Editing a minibinder against a Chryseobacterium nuclear transport factor 2 family protein

Target sequence: MKKIFFILIILTSCGVQSQENYLEEKKEAIQLIKKLDSLYLKKDETLNSLFANNIQCSICEIENGYDNQYIIENKKFVQNNLQEVIKLLDYKLLKNSYSTFTKQGTNFVLSYSTVNPNKKTEFEGASAIVTLKKENGNLKISSIETIP

Starting binder, 69 residues: MSLYELAKLVRQGKKEELAKKFPLPKNKKERDAMLEALAKKDKDSGLSPEEYKIFFLAVINMYRRLMKQ

Predicted structure:
């Protein structure tokens, strides 16, 4: 009878697990940071396209002082704030540091140390935390944070 | 290092001492002046100016969140 064949195929197919480490999205995120470094050095106006329409940036100055509201429109962020935080988005730091990449809901979170591991320092785990989300089919930076 | 002292007080939640020793900057000009003053005191930290600023911004963000409470 033909039915025994069907059961064996199902059992052998169940051994393949989904990739929860999100390798393709991680590659995309790392390439985005690398591209940002290049576009920023060239002062290329297309660098806006690497950021979401609105960016959460808790360390960014808001017009007329600091604000508890951290959300800045793309054009304003690139013009007024990016220069201050670009060092958090440094590909050399990302490449030379231990990093983690996780999915949180619909977002991806890339985290890495801002301290060269060969330096003696007294502060604990200052990290860049970069959140990415898909907008119109492409990963975009939507949040930039650092913790000591 | 003076920035380390600031970070320690923030982690400990020492609001009154923080307000006295390290007044929270109200805008970018005050923040940048604070950074410059602390960086001078910490010249021998072993951190590059960029590494120092990144740590400073992290600490100031934590400080702002603490004082909002």
């Amino acid at each position: 009878m033909k039915k025994i064949f069907f059961i064996l195929i199902i059992l052998t197919s169940c051994g393949v697990q989904s990739q929860e480490n999100y390798l393709e999205e991680k590659k995309e995120a790392i390439q985005l940071i690398k591209k940002l470094d290049s576009l920023y050095l060239k002062k290329d106006e297309t660098l806006n396209s690497l950021f979401a329409n609105n960016i959460q940036c808790s360390i960014c100055e808001i017009e007329n002082g600091y604000d508890n509201q951290y959300i800045i429109e793309n054009k304003k962020f690139v013009q007024n704030n990016l220069q201050e935080v670009i060092k958090l988005l440094d590909y050399k730091l990302l490449k030379n540091s231990y990093s983690t990449f996780t999915k949180q809901g619909t977002n991806f979170v890339l985290s890495y140390s801002t301290v060269n591991p060969n330096k003696k320092t007294e502060f604990e785990g200052a990290s860049a935390i970069v959140t990415l989300k898909k907008e119109n089919g492409n990963l975009k930076i939507s949040s930039i944070e650092t913790i000591p | 290092m003076s920035l380390y002292e600031l970070a320690k007080l923030v982690r400990q939640g020492k609001k009154e001492e923080l307000a006295k020793k390290f007044p929270l900057p109200k805008n970018k000009k005050e923040r940048d002046a604070m950074l410059e003053a602390l960086a001078k005191k910490d010249k021998d930290s072993g951190l590059s100016p960029e590494e120092y600023k990144i740590f400073f911004l992290a600490v100031i963000n934590m400080y702002r969140r603490l004082m909002k409470q």

The starting binder met the target mainly through its fourth helix. Binder Ile54 lay against target Lys87, Leu88 and Thr114, while binder Phe55, Ala58, Val59 and Met62 gathered around target Pro148. From the third helix, binder Lys28 and Arg31 reached target Glu61, Tyr66 and Glu84.

Every structure and binding outcome here was computed, with nothing measured in a lab. Each step edited the best design so far, called the parent. Edited residues always belong to the binder, and their contact partners to the target.

1. Asparagine in place of Arg31, alanine in place of Lys53 and leucine in place of Phe55 made predicted binding weaker. Arg31 had formed a salt bridge with target Glu84, which Lys53 only grazed, and Phe55 had rested on Phe123 and Pro148. Losing the charge pair or the ring may have mattered, but the variant could not be placed reliably. The starting design remained the parent.

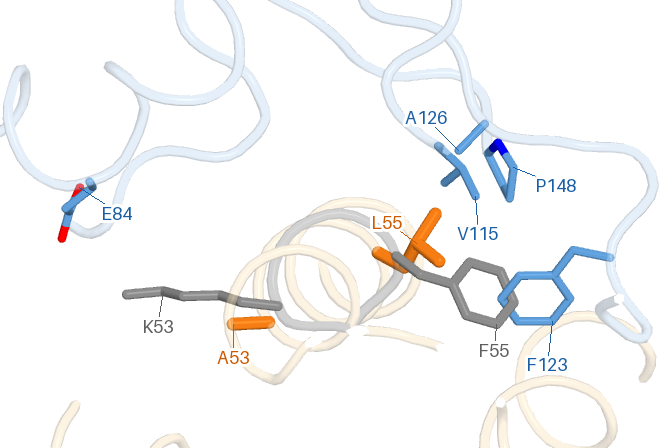
Leucine for Phe55 and alanine for Lys53 near target Glu84, Phe123 and Pro148, with old side chains gray, new ones orange and target residues blue. Here and below, any dashes link polar atoms that lie close in one sampled model; the discussion ignores those that don't recur across predictions.

2. Tyrosine in place of Lys28, phenylalanine in place of Ile54, tyrosine in place of Met62 and leucine in place of Arg64 were expected to enhance affinity greatly. Tyr28 kept the contact with target Glu61, added Gly65 and Tyr66, and hydrogen-bonded to the backbone of Ile62 and Gly65. Phe54 traded Thr114 for Ile59, Tyr62 added Ile147 to Pro148, and Leu64 lay on Tyr66 and Asp67, giving up arginine's bond to Ser58. The rings probably covered nonpolar surface better, though no edit could be credited alone. This became the parent.

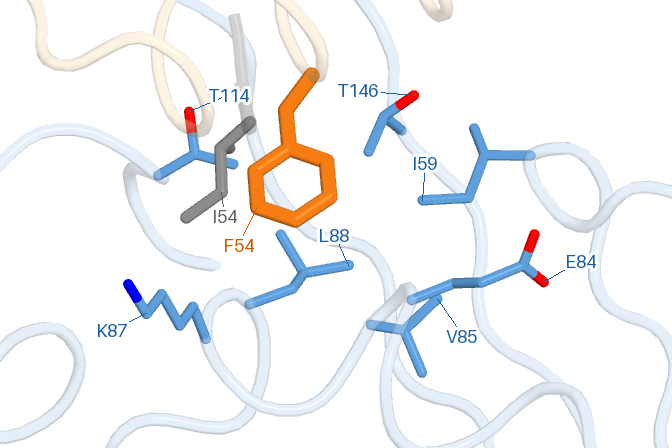
Phenylalanine for Ile54 beside target Ile59, Lys87 and Leu88.

3. With leucine in place of Ser48, asparagine in place of Phe55 and lysine in place of Tyr62, predicted binding was far weaker. Ser48 had been peripheral, but the two rings had flanked target Pro148. No dependable pose emerged; polar side chains plausibly suited that greasy patch poorly.

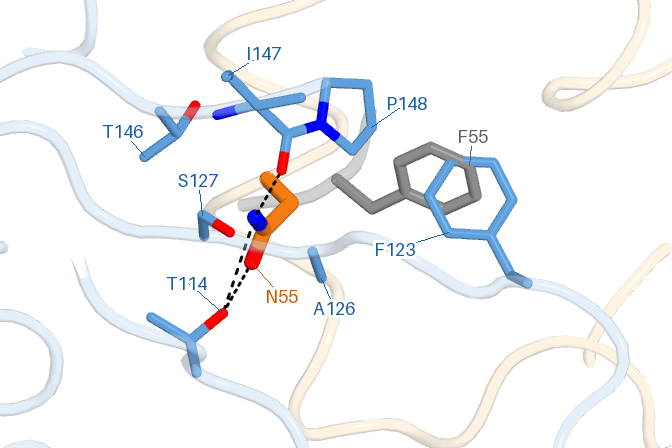
Asparagine for Phe55 near target Phe123, Ala126 and Pro148.

4. Phenylalanine in place of Tyr28, alanine in place of Ser48 and serine in place of Glu51 were predicted to destabilize the complex severely. Phenylalanine lacks the hydroxyl that lets tyrosine bond to a backbone, and serine could not replace Glu51's salt bridge with target Lys119. Either loss might explain why the binder found no clear position.

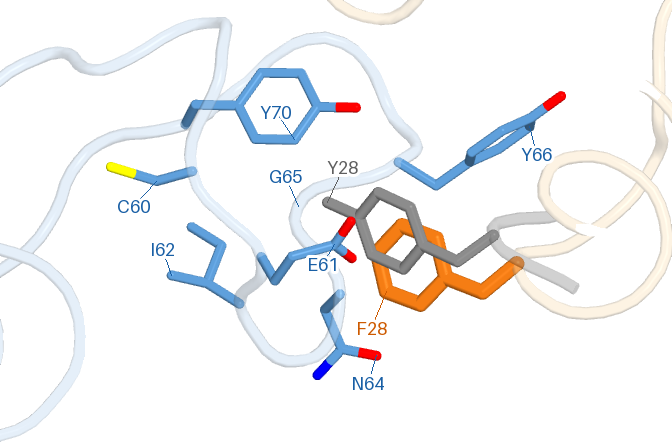
Phenylalanine for Tyr28 near target Glu61, Ile62, Gly65 and Tyr66.

5. Glutamate in place of Leu3, methionine in place of Arg31, tyrosine in place of Phe55 and glycine in place of Ala58 were expected to reduce affinity sharply. Leu3 and Phe55 had both touched target Phe123, Arg31 had paired with Glu61, and Ala58 had fitted against Thr146, Ile147 and Pro148. The new arrangement was uncertain, but added polarity near Phe123 and a helix-loosening glycine were both suspects.

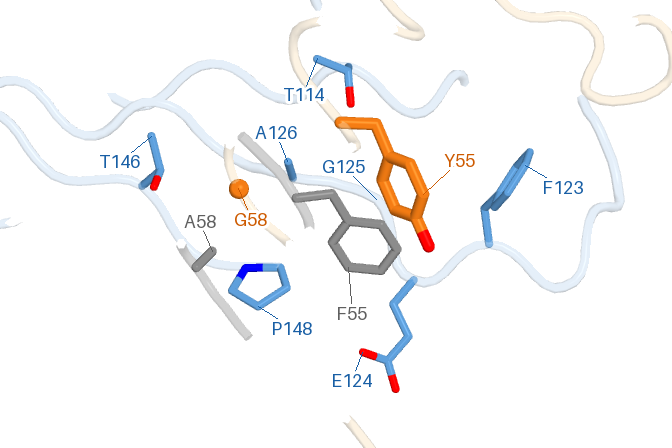
Tyrosine for Phe55 and glycine for Ala58 near target Phe123, Thr146 and Pro148.

6. Lysine in place of Arg31, glutamate in place of Asp32, methionine in place of Ala39 and phenylalanine in place of Tyr62 left predicted binding much weaker. Residue 32 stayed acidic where it had sat near target Glu61, Ala39 had lacked a steady partner, and residue 62 kept a ring. The old contacts did not explain so large a drop, and no trustworthy new ones were available.

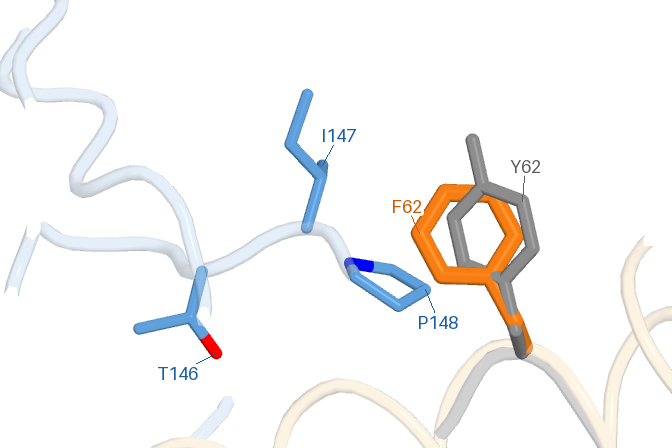
Phenylalanine for Tyr62, overlaid on the parent's pose, by target Ile147 and Pro148.

7. Isoleucine in place of Asn27, aspartate in place of Ser45 and isoleucine in place of Tyr62 were predicted to destabilize the complex greatly, leaving its geometry unresolved. Asn27 had only brushed the target. Aspartate put a charge where Ser45 had touched Phe123, and isoleucine may have covered Ile147 and Pro148 less well than tyrosine.

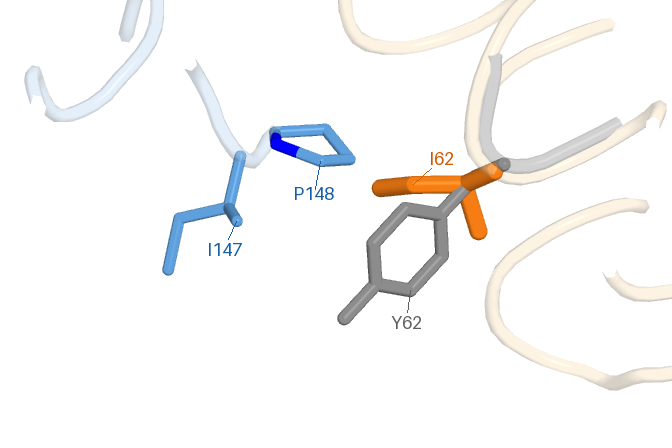
Isoleucine for Tyr62, overlaid on the parent's pose, by target Ile147 and Pro148.

8. Predicted binding was far weaker with proline in place of Tyr28, tyrosine in place of Arg31, aspartate in place of Glu51 and phenylalanine in place of Leu64. No convincing pose remained. Proline removed the hydrogen-bonding ring and could have strained the third helix, while the salt bridges to target Glu61 and Lys119 were, respectively, ruled out and put at risk.

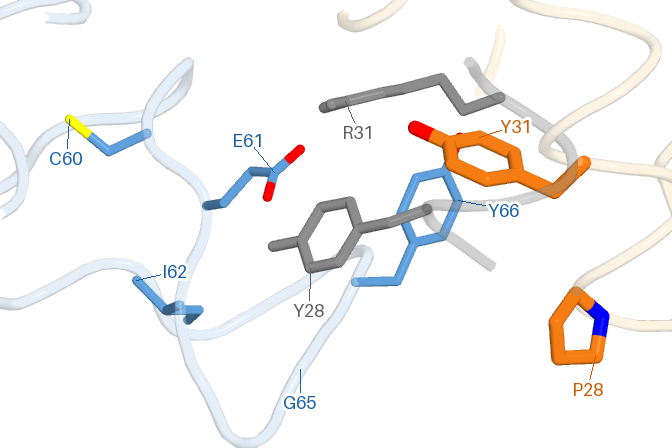
Proline for Tyr28 and tyrosine for Arg31, overlaid on the parent's pose, near target Glu61, Ile62 and Tyr66.

9. Serine in place of Asn27, lysine in place of Asn61 and phenylalanine in place of Tyr62 were expected to reduce affinity substantially. Asn61 had bonded to the backbone of target Ser58, a spacing that a long lysine might not match. With the placement doubtful, this could not be separated from the loss of Tyr62's hydroxyl.

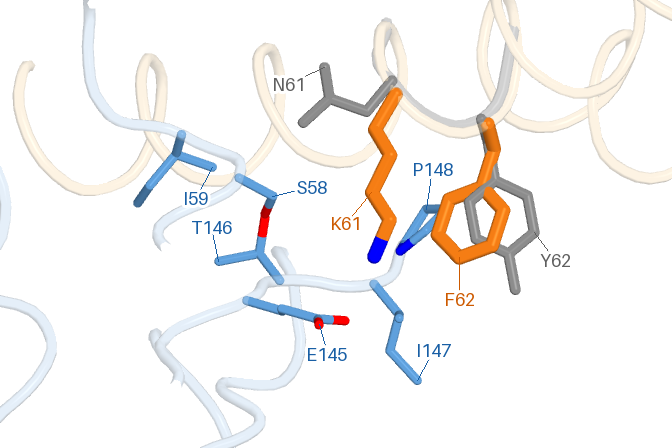
Lysine for Asn61 and phenylalanine for Tyr62, overlaid on the parent's pose, near target Ser58, Ile147 and Pro148.

10. Leucine in place of Ala58, methionine in place of Leu64 and lysine in place of Arg65 made predicted binding much weaker, with no settled pose. The latter two were mild changes. Ala58, however, had sat directly against target Thr146, Ile147 and Pro148, where leucine may have lacked room.

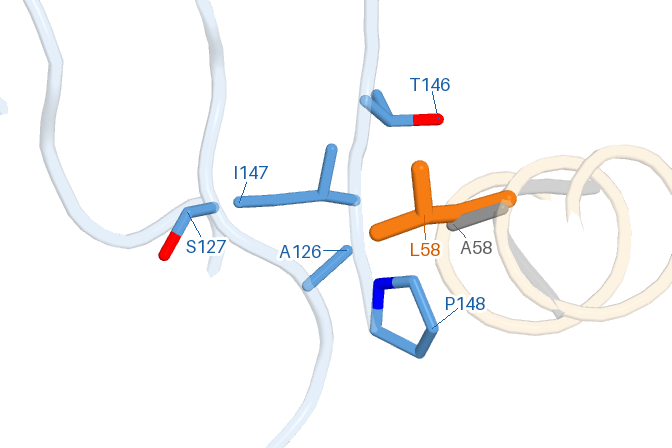
Leucine for Ala58, overlaid on the parent's pose, near target Thr146, Ile147 and Pro148.

11. Isoleucine in place of Asn27, tyrosine in place of Asp42 and tyrosine in place of Phe54 were predicted to destabilize the complex greatly. Ile27 found no steady partner, while Tyr42 reached target Glu122 and Phe123. Tyr54 left Ile59, picked up Thr114 and bonded to the backbone of Leu88. The binder shifted, and its Tyr28 lost its bonds to the target backbone, so the gains apparently came at a cost elsewhere.

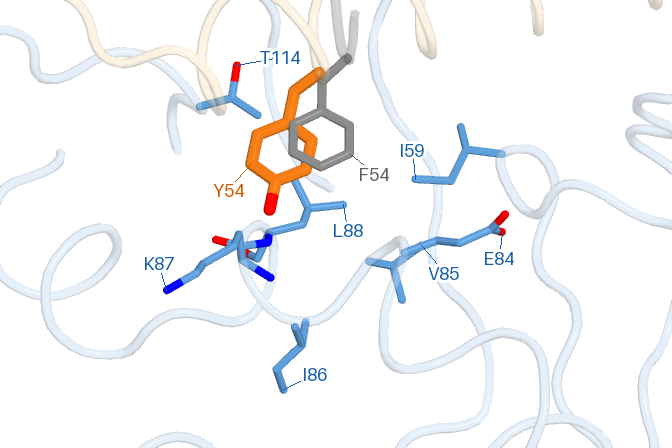
Tyrosine for Phe54 among target Ile59, Lys87, Leu88 and Thr114.

12. Alanine in place of Val10, methionine in place of Arg31 and isoleucine in place of Phe55 made predicted binding stronger. Residue 10 had no steady contact before or after. Met31 gave up the salt bridge with target Glu61 to lie on Glu84, and Ile55 kept Phe123 and Ala126 while leaving Gly125 and Pro148. The binder shifted, and its Tyr28 exchanged its old bonds for contacts with target Ile62, Glu63, Asn81 and Glu84. Since Met31 had also appeared in step 5, the benefit probably depended on the combination and the new seating. This became the parent.

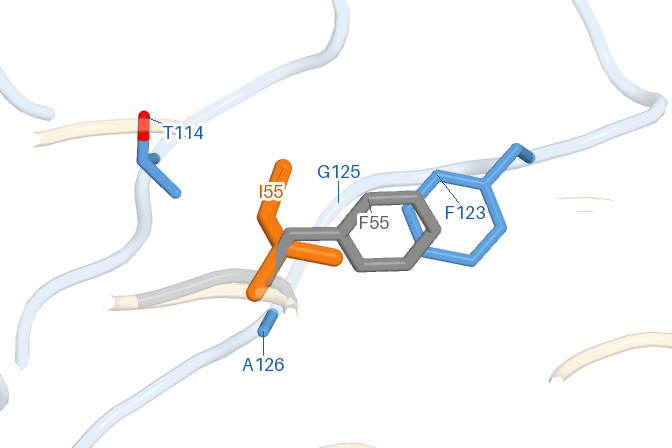
Isoleucine for Phe55 near target Phe123 and Ala126, with the old binder overlaid on the new pose.

13. Lysine in place of Ala7, leucine in place of Arg11, glutamate in place of Leu24 and glutamate in place of Tyr28 were expected to reduce affinity sharply. Ala7 had touched target Phe123, Leu24 had touched Tyr66, and Tyr28 had nestled by Glu63 and Glu84. No reliable pose was found; charges at aromatic contacts and an acid among acids were likely liabilities.

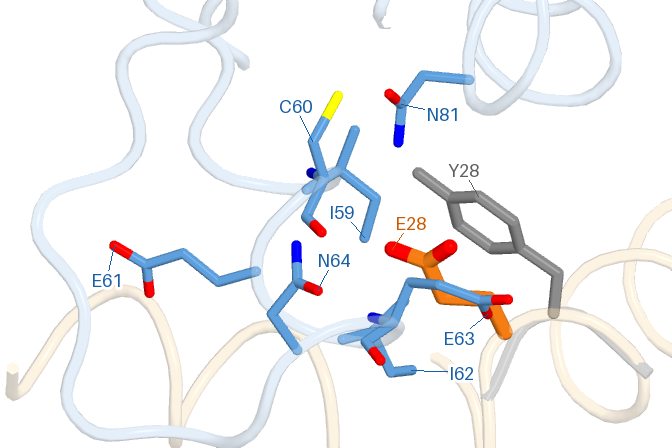
Glutamate for Tyr28, overlaid on the parent's pose, near target Ile62, Glu63 and Asn81.

14. With arginine in place of Leu24, isoleucine in place of Lys26, threonine in place of Val59 and histidine in place of Lys68, predicted binding was far weaker and the pose indeterminate. Lys26 and Val59 had been marginal contacts. Likelier causes were losing leucine against target Tyr66 or the salt bridge from Lys68 to Glu61.

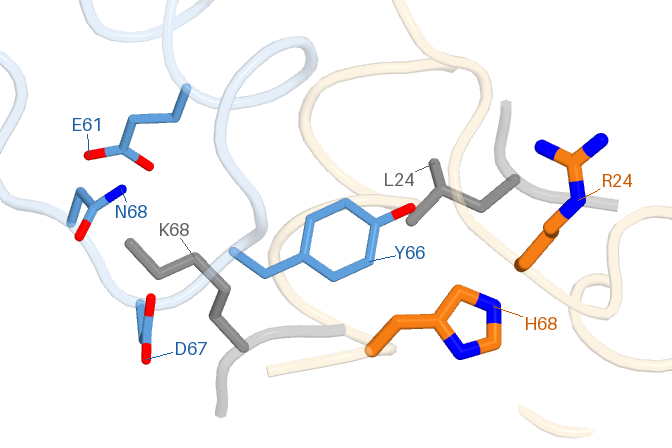
Histidine for Lys68 and arginine for Leu24, overlaid on the parent's pose, near target Glu61 and Tyr66.

15. Lysine in place of each of Tyr28, Glu50 and Tyr62 was predicted to destabilize the complex severely. These residues had contacted target Ile62, Leu93 and Pro148, respectively. The binder no longer docked convincingly despite the acids near position 28, suggesting that opposite charge alone did not replace ring packing.

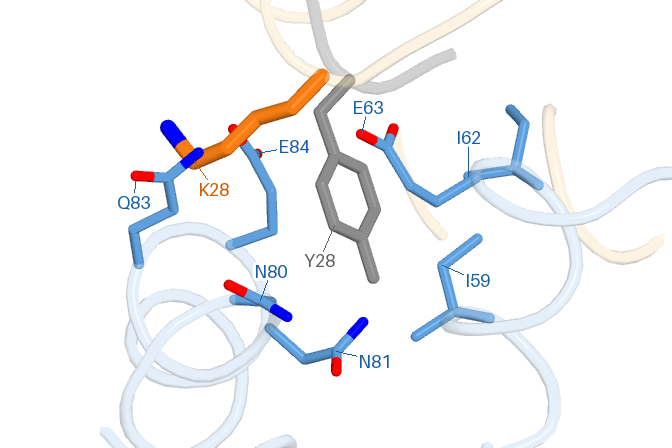
Lysine for Tyr28, overlaid on the parent's pose, near target Ile62, Glu63, Asn81 and Glu84.

16. Phenylalanine in place of Leu24, histidine in place of Asn27 and tryptophan in place of both Glu50 and Glu51 were expected to reduce affinity greatly. Glu50 had leaned on target Leu93, which Glu51 merely skimmed. Adjacent tryptophans may have crowded that edge, although the modelled complex was too uncertain to tell.

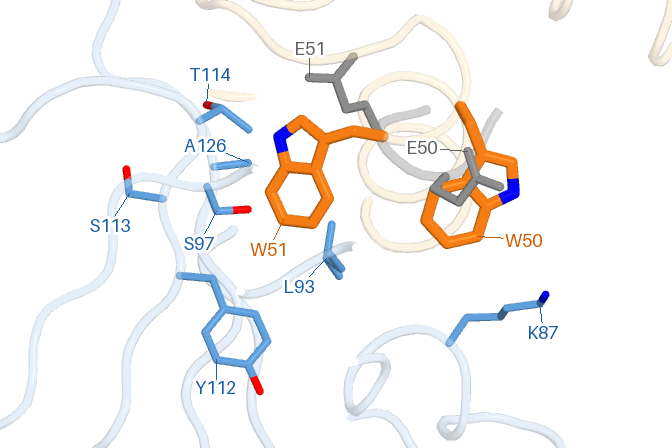
Tryptophans for Glu50 and Glu51 near target Leu93, Tyr112 and Thr114.

17. Glutamine in place of Leu24, serine in place of Glu50, arginine in place of Ala58 and phenylalanine in place of Tyr62 gave much weaker predicted binding and no credible pose. Contacts with target Tyr66, Leu93, Thr146 and Pro148 were all at stake. Arginine, like leucine earlier, may have been too large for Ala58's place against Thr146.

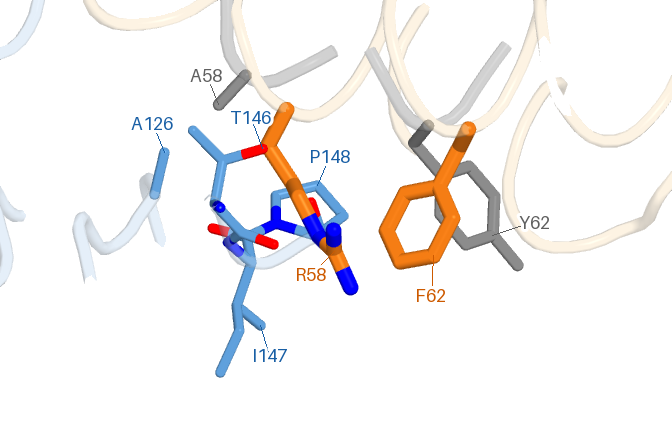
Arginine for Ala58 and phenylalanine for Tyr62, overlaid on the parent's pose, near target Thr146 and Pro148.

18. Lysine in place of Tyr4, glutamine in place of Leu38 and methionine in place of Ala39 were predicted to stabilize the complex. Lys4 kept the contact with target Phe123 and added Glu122, whose charge may have suited it. Residues 38 and 39 had no steady partners before or after, so any effect was presumably indirect. Elsewhere, binder Tyr28 gained a bond to the backbone of target Ile59, while binder Lys68 lost its salt bridge. This became the parent.

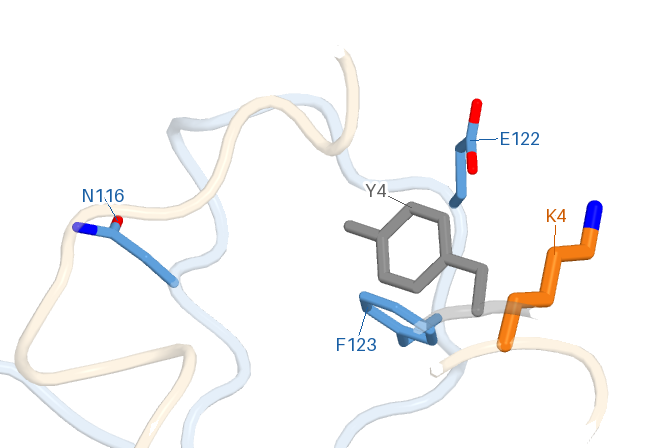
Lysine for Tyr4 beside target Glu122 and Phe123.

19. Threonine in place of Arg11, tyrosine in place of Asn27 and asparagine in place of Lys68 made predicted binding far weaker. Arg11 had reached target Pro148, and Lys68 had lain along Asn68 and Tyr70, bonding to the former's backbone. Shorter side chains may have fallen short, but no firm pose was available to confirm it.

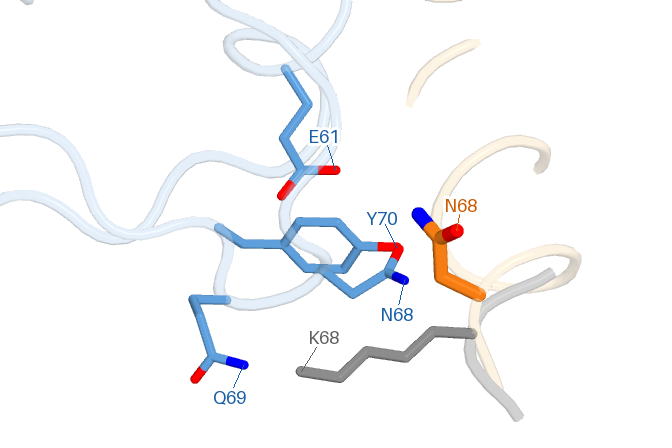
Asparagine for Lys68, overlaid on the parent's pose, near target Asn68 and Tyr70.

The best design came from step 18 and also carried the edits of steps 2 and 12. Its interface was modelled with confidence, and its predicted binding was far stronger than that of the start.

Final binder: MSLKELAKLARQGKKEELAKKFPLPKNYKEMDAMLEAQMKKDKDSGLSPEEYKFIFLAVINYYLRLMKQ

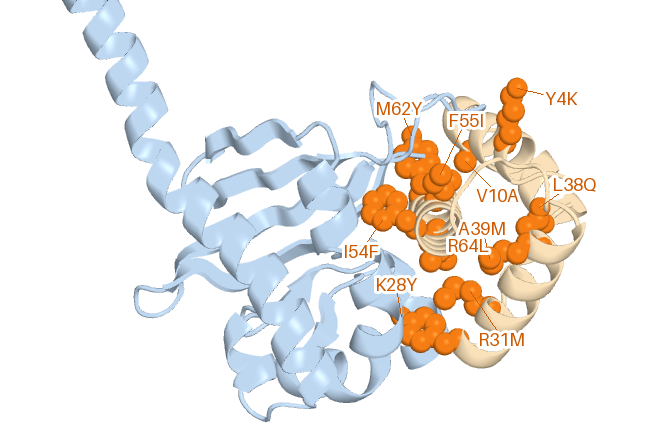
The final complex, with the target pale blue, the binder pale orange and side chains that differ from the start as orange spheres.

The predictions favored a nonpolar face on the binder's fourth helix: phenylalanine at 54 against target Leu88, Leu93 and Tyr112, isoleucine at 55 by Phe123 and Ala126, a small alanine at 58 against Thr146, tyrosine at 62 on Pro148, and leucines at 57 and 64 on Ile59. On the third helix they favored tyrosine at 28, which both packed and hydrogen-bonded around target Ile59, Ile62, Glu63 and Asn81, with methionine at 31 beside it. Polar support came from binder Asn61 bonding to target Glu145 and Thr146, Arg65 pairing with Glu145, and long side chains at 4, 11 and 68.

Because edits always came in groups, the warnings applied to combinations. The predictions argued against replacing either tyrosine at 28 or 62, even with phenylalanine, putting glycine or bulk at 58, adding a hydroxyl to the ring at 54, or making positions 24 and 55 polar.